# Substitutions in a minibinder against a Demequina DUF1877 family protein

Target, a DUF1877 family protein from Demequina: MGIRYYAYSFPAELTEAALADPRTFIGAGPCTTASSTAPEAPCTCGNAVRDLSREDTLDLDKAWSDLQRLTRPDPWGEAPRPAFRMFEGHITMADHGWLPWVRALGPEEVGEIAADLAEFQRQEKSEVTDDYVRGYLDDAVTFTGYAASRGRGFVYLIG

Starting minibinder, 65 residues: DIMYYLTFLNKDIAVLQEYDYKTKKQKKLEVFDLKDESDYQAVLDVIKSIDPEKLQIWFDYEDFN

Modelled complex:
């Protein structure tokens, strides 16, 4: 059992809600409790966005920590690169149990992240030759590019 | 908003960065010698006082020899 990364995009008009309460945007796949005979009935799953397609979700498995390491700020440098924002985070072991990291990112920042991540992919140094990490980097580029092209934000969870 | 990055370069040295995403500028960079008791205590105070959602910690060294 390891710490895994999941992301879920959301339409721009929900940005304020996502920034205020990002946890309600986690796990917004198809609602399994929705009635087929009453499709307009409120969903009881509690998610703010329903019926996300695969293109609106990202699963980086355990590769998120390698992607964080590759994009993190240099301790002697001035600024983190924009792509680091989507991999930033940790698990807090305070009190009893795991406190996952959850962050919402608005559409403007998603656009900056997508552009930077695509450039990182093109110019990635060969220090990381692991096909596992490269495959997940490709997925992240695809997810952020698609979200950016539709003007969407996204929320992510590490946990 | 402001994030804090605390990097333990090895068992003796830690670096604290303060970065403001609004201005996109590093606000502060401090270097701590962990063999110095007052520096060691300052690092503990950083960890204790800063909101965990605003603090990222890294250890850049492997197992202690």
């Amino acid at each position: 059992m390891g710490i895994r990364y999941y992301a879920y995009s959301f339409p721009a008009e929900l940005t304020e809600a996502a920034l205020a309460d990002p946890r309600t945007f986690i796990g917004a796949g198809p609602c399994t409790t929705a009635s087929s005979t009453a499709p307009e009935a409120p969903c009881t799953c509690g998610n703010a966005v329903r019926d996300l397609s695969r293109e609106d979700t990202l699963d980086l498995d355990k590769a998120w920590s390698d992607l964080q390491r590759l994009t993190r700020p240099d301790p002697w440098g001035e600024a983190p690169r924009p792509a680091f924002r989507m991999f930033e985070g940790h698990i807090t072991m305070a009190d009893h149990g795991w406190l996952p990291w959850v962050r919402a990112l608005g559409p403007e920042e998603v656009g900056e992240i997508a552009a930077d991540l695509a450039e990182f992919q093109r110019q990635e140094k060969s220090e990381v030759t692991d096909d596992y990490v490269r495959g997940y980097l490709d997925d992240a580029v695809t997810f952020t590019g698609y979200a950016a092209s539709r003007g969407r934000g996204f929320v992510y969870l590490i946990g | 908003d402001i994030m804090y990055y605390l990097t333990f370069l090895n068992k003796d040295i830690a670096v604290l960065q303060e970065y403001d995403y609004k201005t996109k500028k590093q606000k502060k960079l401090e270097v701590f010698d962990l063999k110095d008791e007052s520096d060691y205590q300052a690092v503990l105070d950083v960890i204790k006082s800063i909101d965990p959602e605003k603090l990222q910690i890294w250890f850049d060294y492997e197992d202690f020899n």

The site consists mostly of target loops. One stretch, R72 to P80, presents prolines and W76, and another includes E88, G89 and H90. Helical residues Q68, F84, R85 and E112 and strand residues W101 and R103 also border the binder, which faces the site with four strands and nearby loops. Every residue numbered 68 or higher belongs to the target, and all lower numbers mentioned here belong to the binder.

Nothing is measured in the lab: every structure and every outcome is a computed prediction. Each variant is built on, and compared with, the working design, meaning the best one so far.

## 1. D1E and Q26L

Predicted affinity for the target after D1E and Q26L: greatly improved. At the binder's N-terminus, D1 has no lasting contact, whereas the longer E1 forms salt bridges with target R85 and R103. On strand 3, Q26 only grazes target G77, while L26 lies against P73, G77, E78 and A79. Charge pairing and nonpolar burial could both contribute, and their shares cannot be separated. The binder gives up the K24 salt bridge to E112 and the L29 contact with W76. Both substitutions enter the working design.

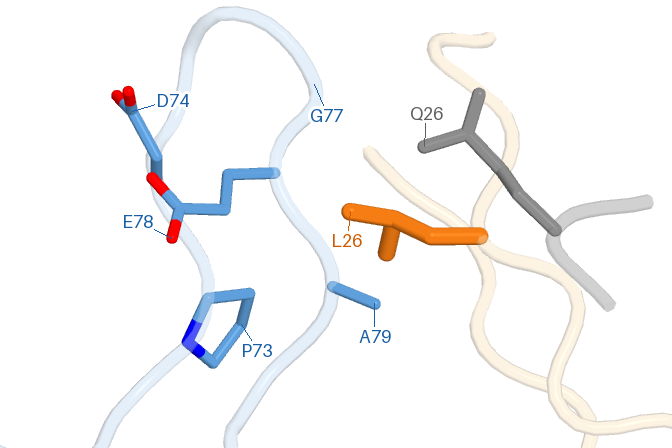
Q26L beside target P73, G77, E78 and A79, with the old side chain gray, the new one orange and target residues blue. In every panel, a dashed line is a polar contact in that particular model; the text goes by what most predictions agree on, which may be fewer bonds.

## 2. K28I

In the model, the K28I change seems to help binding. On strand 3, K28 only brushes target P75 and W76, but I28 settles against W76. A branched hydrocarbon probably suits the indole ring better than a flexible, charged chain does. The working design takes on I28.

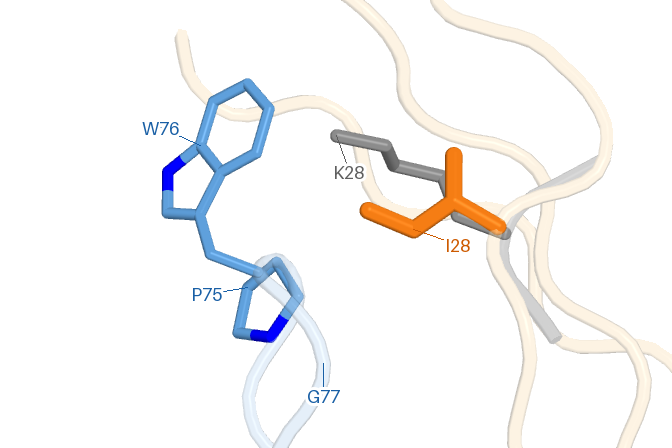
K28I with target P75, W76 and G77.

## 3. E53Y

Benchmarked against the working design, the E53Y variant ranks about equally for predicted binding. The loop glutamate hardly reaches target L99 and W101. Tyrosine rests on both and hydrogen bonds to the P100 backbone. These added contacts bring no clear benefit, for reasons the structure does not reveal, and E53 stays.

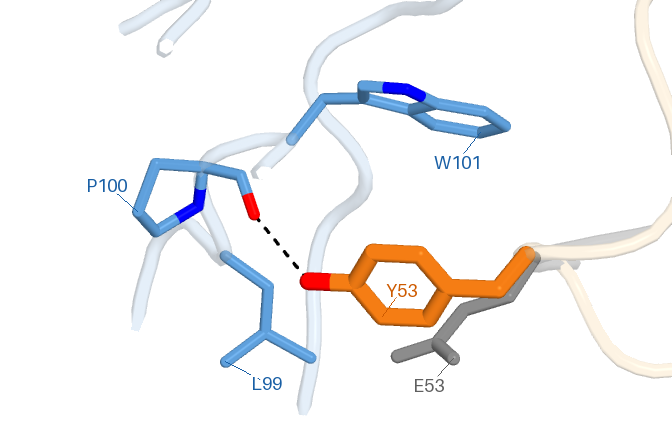
E53Y with target L99, P100 and W101.

## 4. L55I

If L55I is tested, it is expected to come out roughly level with the working design. Both strand 4 residues hydrogen bond to target H90 through their backbone, so swapping one aliphatic side chain for its isomer plausibly changes little. L55 is retained.

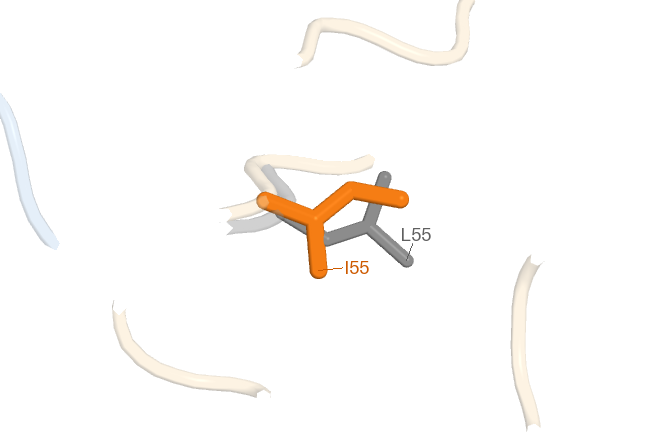
L55I, with no target residue near enough to be drawn.

## 5. Y21Q

Y21Q vs. the working design: weaker predicted binding. The loop residue Y21 lies against target R85 and E88 and hydrogen bonds to E88. Glutamine keeps only the R85 contact, which suggests that the ring and its far-reaching hydroxyl are needed to engage E88. Y21 stays.

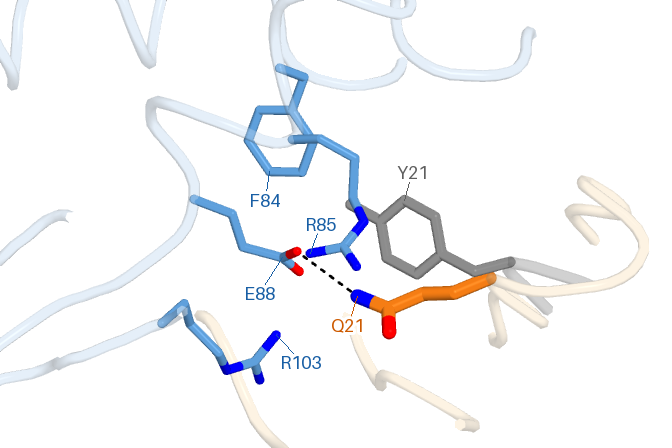
Y21Q with target F84, R85, E88 and R103.

## 6. Y5W and Q56L

Computed affinity after Y5W and Q56L: reduced. On strand 1, W5 keeps the tyrosine's contacts with target P73 and F84 and its hydrogen bond to E88, but packs against P80 instead of E88. On strand 4, L56 touches E88, G89, H90 and W101, yet cannot make the glutamine's hydrogen bonds to Q68 and the G89 backbone. Binder L26 also leaves P73. The new packing may not repay the lost polar bonds, though either substitution could be responsible. Neither is kept.

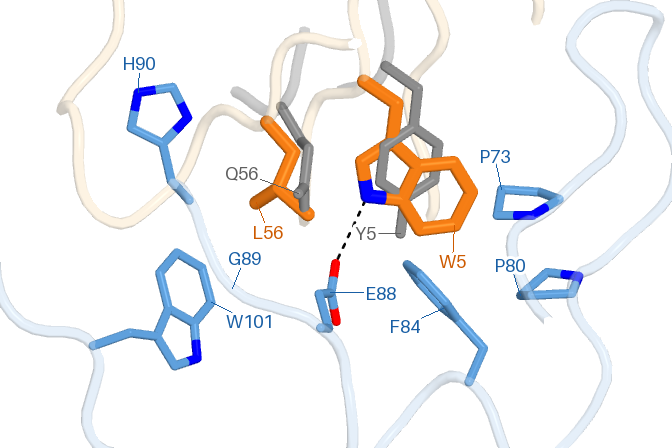
Q56L and Y5W with target P73, P80, F84, E88, G89, H90 and W101.

## 7. M3H

The M3H change seems to hurt predicted binding badly. On strand 1, M3 rests against target E88. Histidine does too and adds a hydrogen bond, while binder Q56 also comes against E88. However, Y5 loses both its hydrogen bond and its packing there, and E1 loses its salt bridge to R103. Histidine may be competing for a carboxylate that already has a better partner. M3 remains.

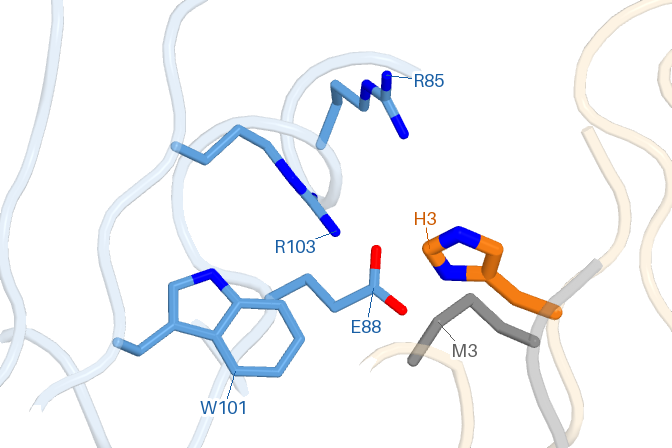
M3H with target R85, E88, W101 and R103.

## 8. E53I and Q56W

Benchmarked against the working design, the variant with E53I and Q56W ranks far lower for modelled binding. Loop position 53 stays marginal, with isoleucine skimming target T92 and W101. W56 meets G89 and H90 but lacks the glutamine's hydrogen bonds. The backbone bonds from binder P52 and L55 to H90 disappear, as does the bond from W58 to Q68. Crowding of strand 4 by the bulky indole is a likely cause, although it is not tested alone. Both substitutions are dropped.

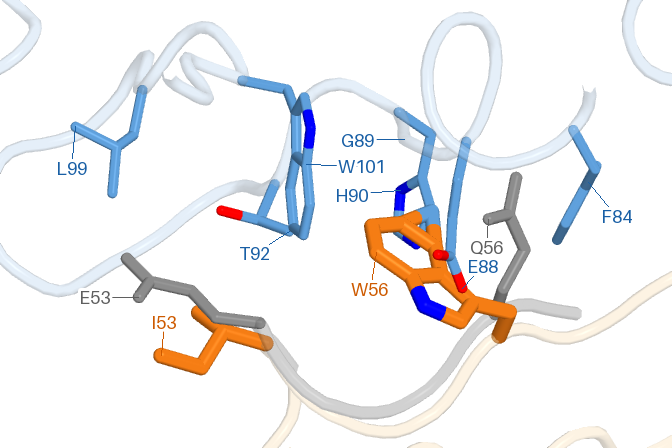
Q56W and E53I with target G89, H90, T92, L99 and W101.

## 9. E1L and Q17V

If E1L and Q17V are tested together, they are predicted to come out far behind the working design. Uncharged L1 only grazes target R85 and R103, forfeiting the salt bridges. On strand 2, V17 still touches P75 but cannot reproduce the glutamine's hydrogen bonds to the D74 and P75 backbone. Binder L9 also leaves P75, and L26 leaves P73. Either loss of polar bonding could explain the drop, and neither substitution is adopted.

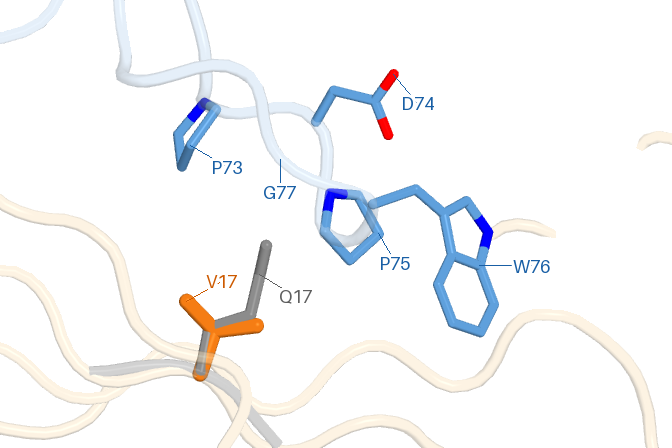
Q17V with the target loop from P73 to G77.

## 10. Y5E and V15I

Y5E with V15I vs. the working design: much weaker predicted binding. Beforehand, Y5 contacts target P73, F84 and E88, and V15 on strand 2 touches W76. The variant cannot be placed reliably, so its contacts are unknown. Replacing an aromatic ring with a negative charge beside E88 looks more disruptive than enlarging valine, but that is an inference. The working design is unchanged.

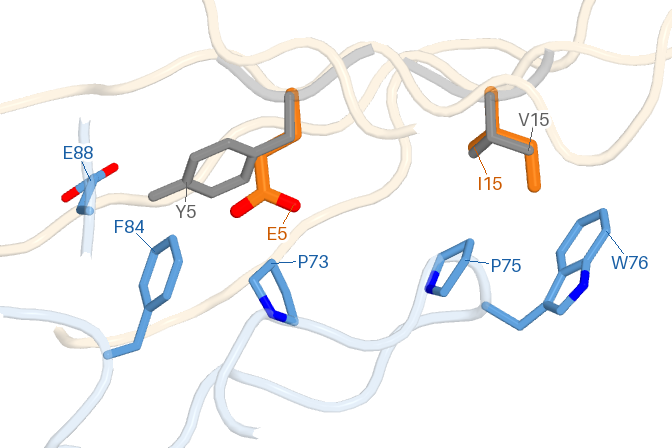
Y5E and V15I laid onto the earlier design's pose, with target P73, P75, W76, F84 and E88.

## 11. I28V and W58D

Predicted affinity after I28V and W58D: sharply reduced. In the working design, I28 touches target W76, while W58 on strand 4 lies against Q68, R72, P73 and F84 and hydrogen bonds to Q68. No dependable binding mode emerges for the variant. A small, charged aspartate probably cannot cover the tryptophan's patch, though shortening I28 may add to the loss. Both are discarded.

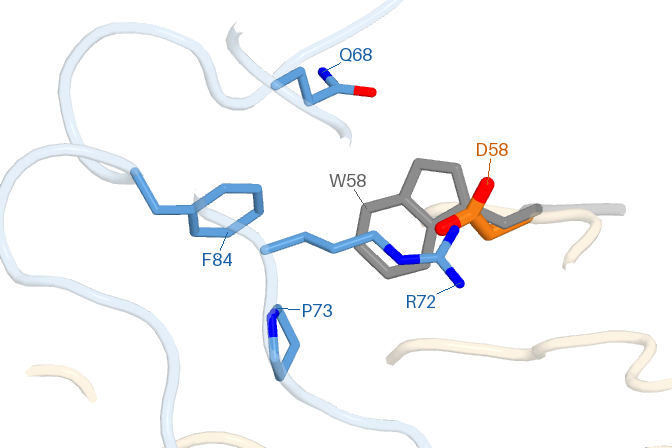
W58D laid onto the earlier design's pose, with target Q68, R72, P73 and F84.

## 12. E1D and L26F

The combined E1D and L26F change seems to hurt modelled binding. D1 loses the salt bridges to target R85 and R103 despite keeping the charge, apparently because it is too short, as in the starting design. F26 retains P73, E78 and A79 and trades G77 for P80, while binder M3 gains a contact with W101. The missing salt bridges are a plausible cause, but the effect of phenylalanine is not isolated. E1 and L26 stay.

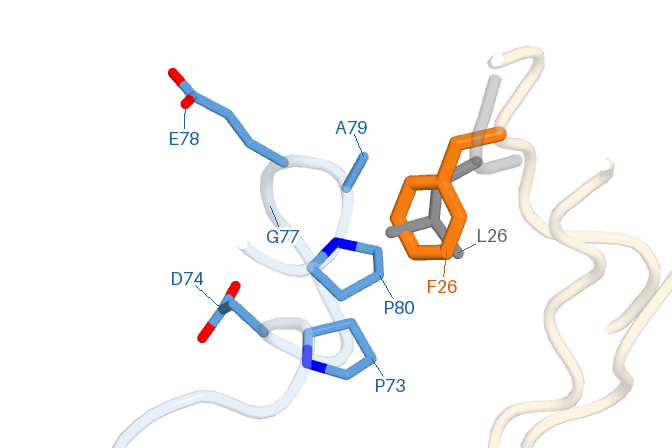
L26F with target P73, G77, E78, A79 and P80.

## 13. Y19W and W58D

Benchmarked against the working design, the variant with Y19W and W58D ranks far lower for predicted binding. Y19 on strand 2 ordinarily rests on target P80, and W58 spans Q68, R72, P73 and F84. The new complex is too uncertain to assign contacts. That both W58D variants behave this way points to the missing tryptophan, although each carries another substitution. Neither change is carried forward.

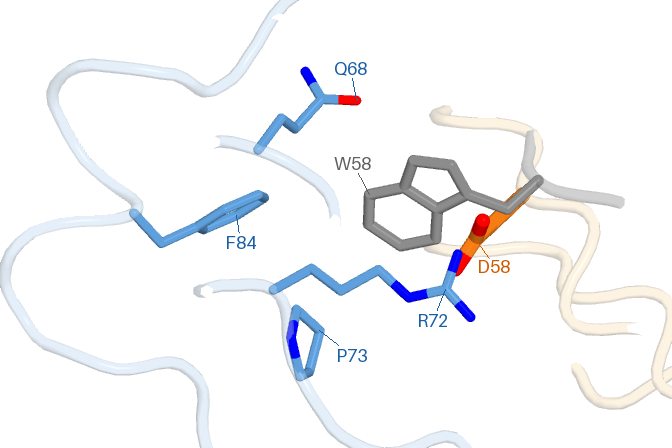
W58D from this variant overlaid on the earlier design's pose, beside target Q68, R72, P73 and F84.

## 14. L55Q

If L55Q is tested, it is expected to finish far behind the working design. The backbone bond to target H90 gives way to packing against W101 and a hydrogen bond to the V102 backbone, and the binder shifts. It gains contacts from M3 to W101, K24 to E112 and W58 to G89, but V15 and I28 leave W76, and L26 leaves P73. Since isoleucine is tolerated here, the polar side chain may be drawing strand 4 into a poorer arrangement. L55 remains.

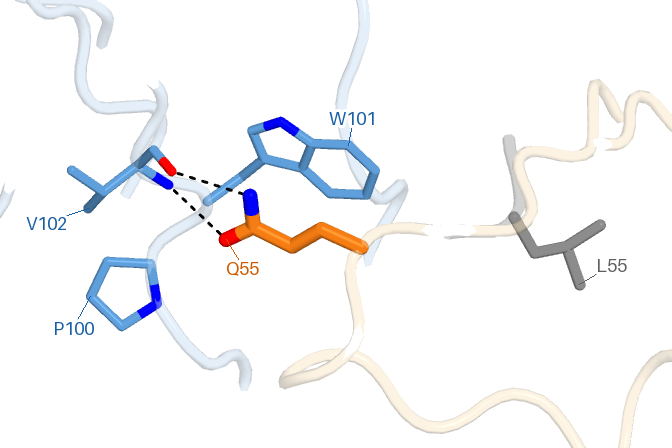
L55Q with the old binder laid onto the new pose, beside target P100, W101 and V102.

## 15. P52H

P52H vs. the working design: about equivalent in predicted binding. Histidine preserves this loop's backbone hydrogen bond to target H90 and loses the proline's contact with T92, which therefore appears dispensable. P52 is retained.

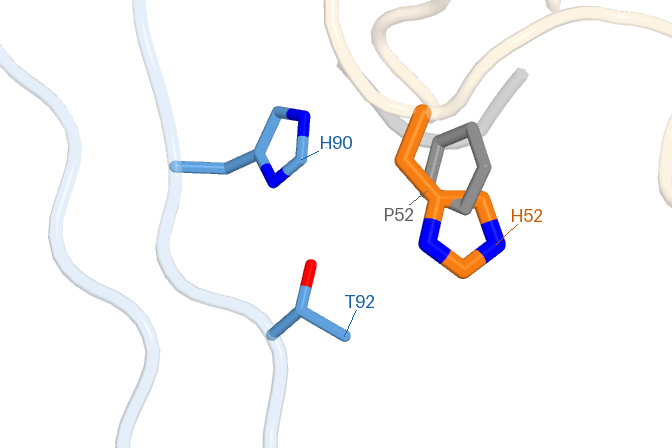
P52H with target H90 and T92.

## 16. Q17K

Computed affinity after Q17K: greatly reduced. Like glutamine, lysine on strand 2 touches target P75 and hydrogen bonds to the D74 and P75 backbone, so its own contacts do not explain the result. Elsewhere, binder L26 and W58 both lose P73, while M3 gains W101 and Y19 gains A79. The longer, charged chain may disturb how the target loop sits. Q17 stays.

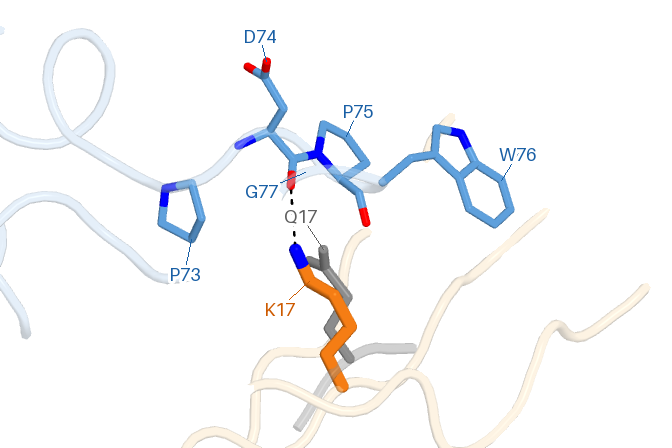
Q17K with the target loop from P73 to G77.

## The final design and what the target favors

The best design overall is variant 2, carrying D1E, Q26L and K28I. It is predicted to bind far better than the start, with a confidently modelled interface.

Final sequence: EIMYYLTFLNKDIAVLQEYDYKTKKLKILEVFDLKDESDYQAVLDVIKSIDPEKLQIWFDYEDFN

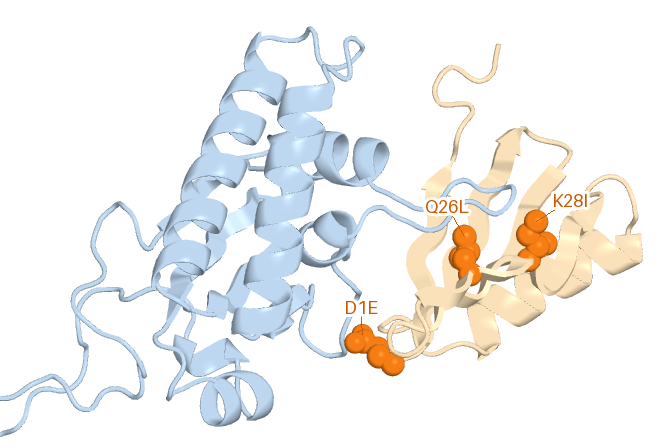
The whole final complex, with the target pale blue, the binder pale orange and the side chains that differ from the start as orange spheres.

The predictions favor nonpolar cover for the target's proline-rich loop: binder I28 joins L9, V15 and V31 around W76, and L26 lies against P73 and its neighbors. They also favor aromatics that can hydrogen bond, with Y5 and W58 over target P73 and F84, and Y21 at E88. The preferred polar partners are a glutamate at position 1, long enough to reach R85 and R103, and neutral glutamines at 17 and 56 for the target backbone. Support for positions 1, 5, 26, 56 and 58 comes only from paired substitutions.

Methionine at 3 and an aliphatic residue at 55 fare better than the polar replacements tried, while the single substitutions at 52 and 53 make little difference. The predictions argue against acids in place of Y5 or W58, lysine at 17, glutamine at 21, hydrophobic replacements at 56, and new contacts that displace established ones around target P73, E88 and H90.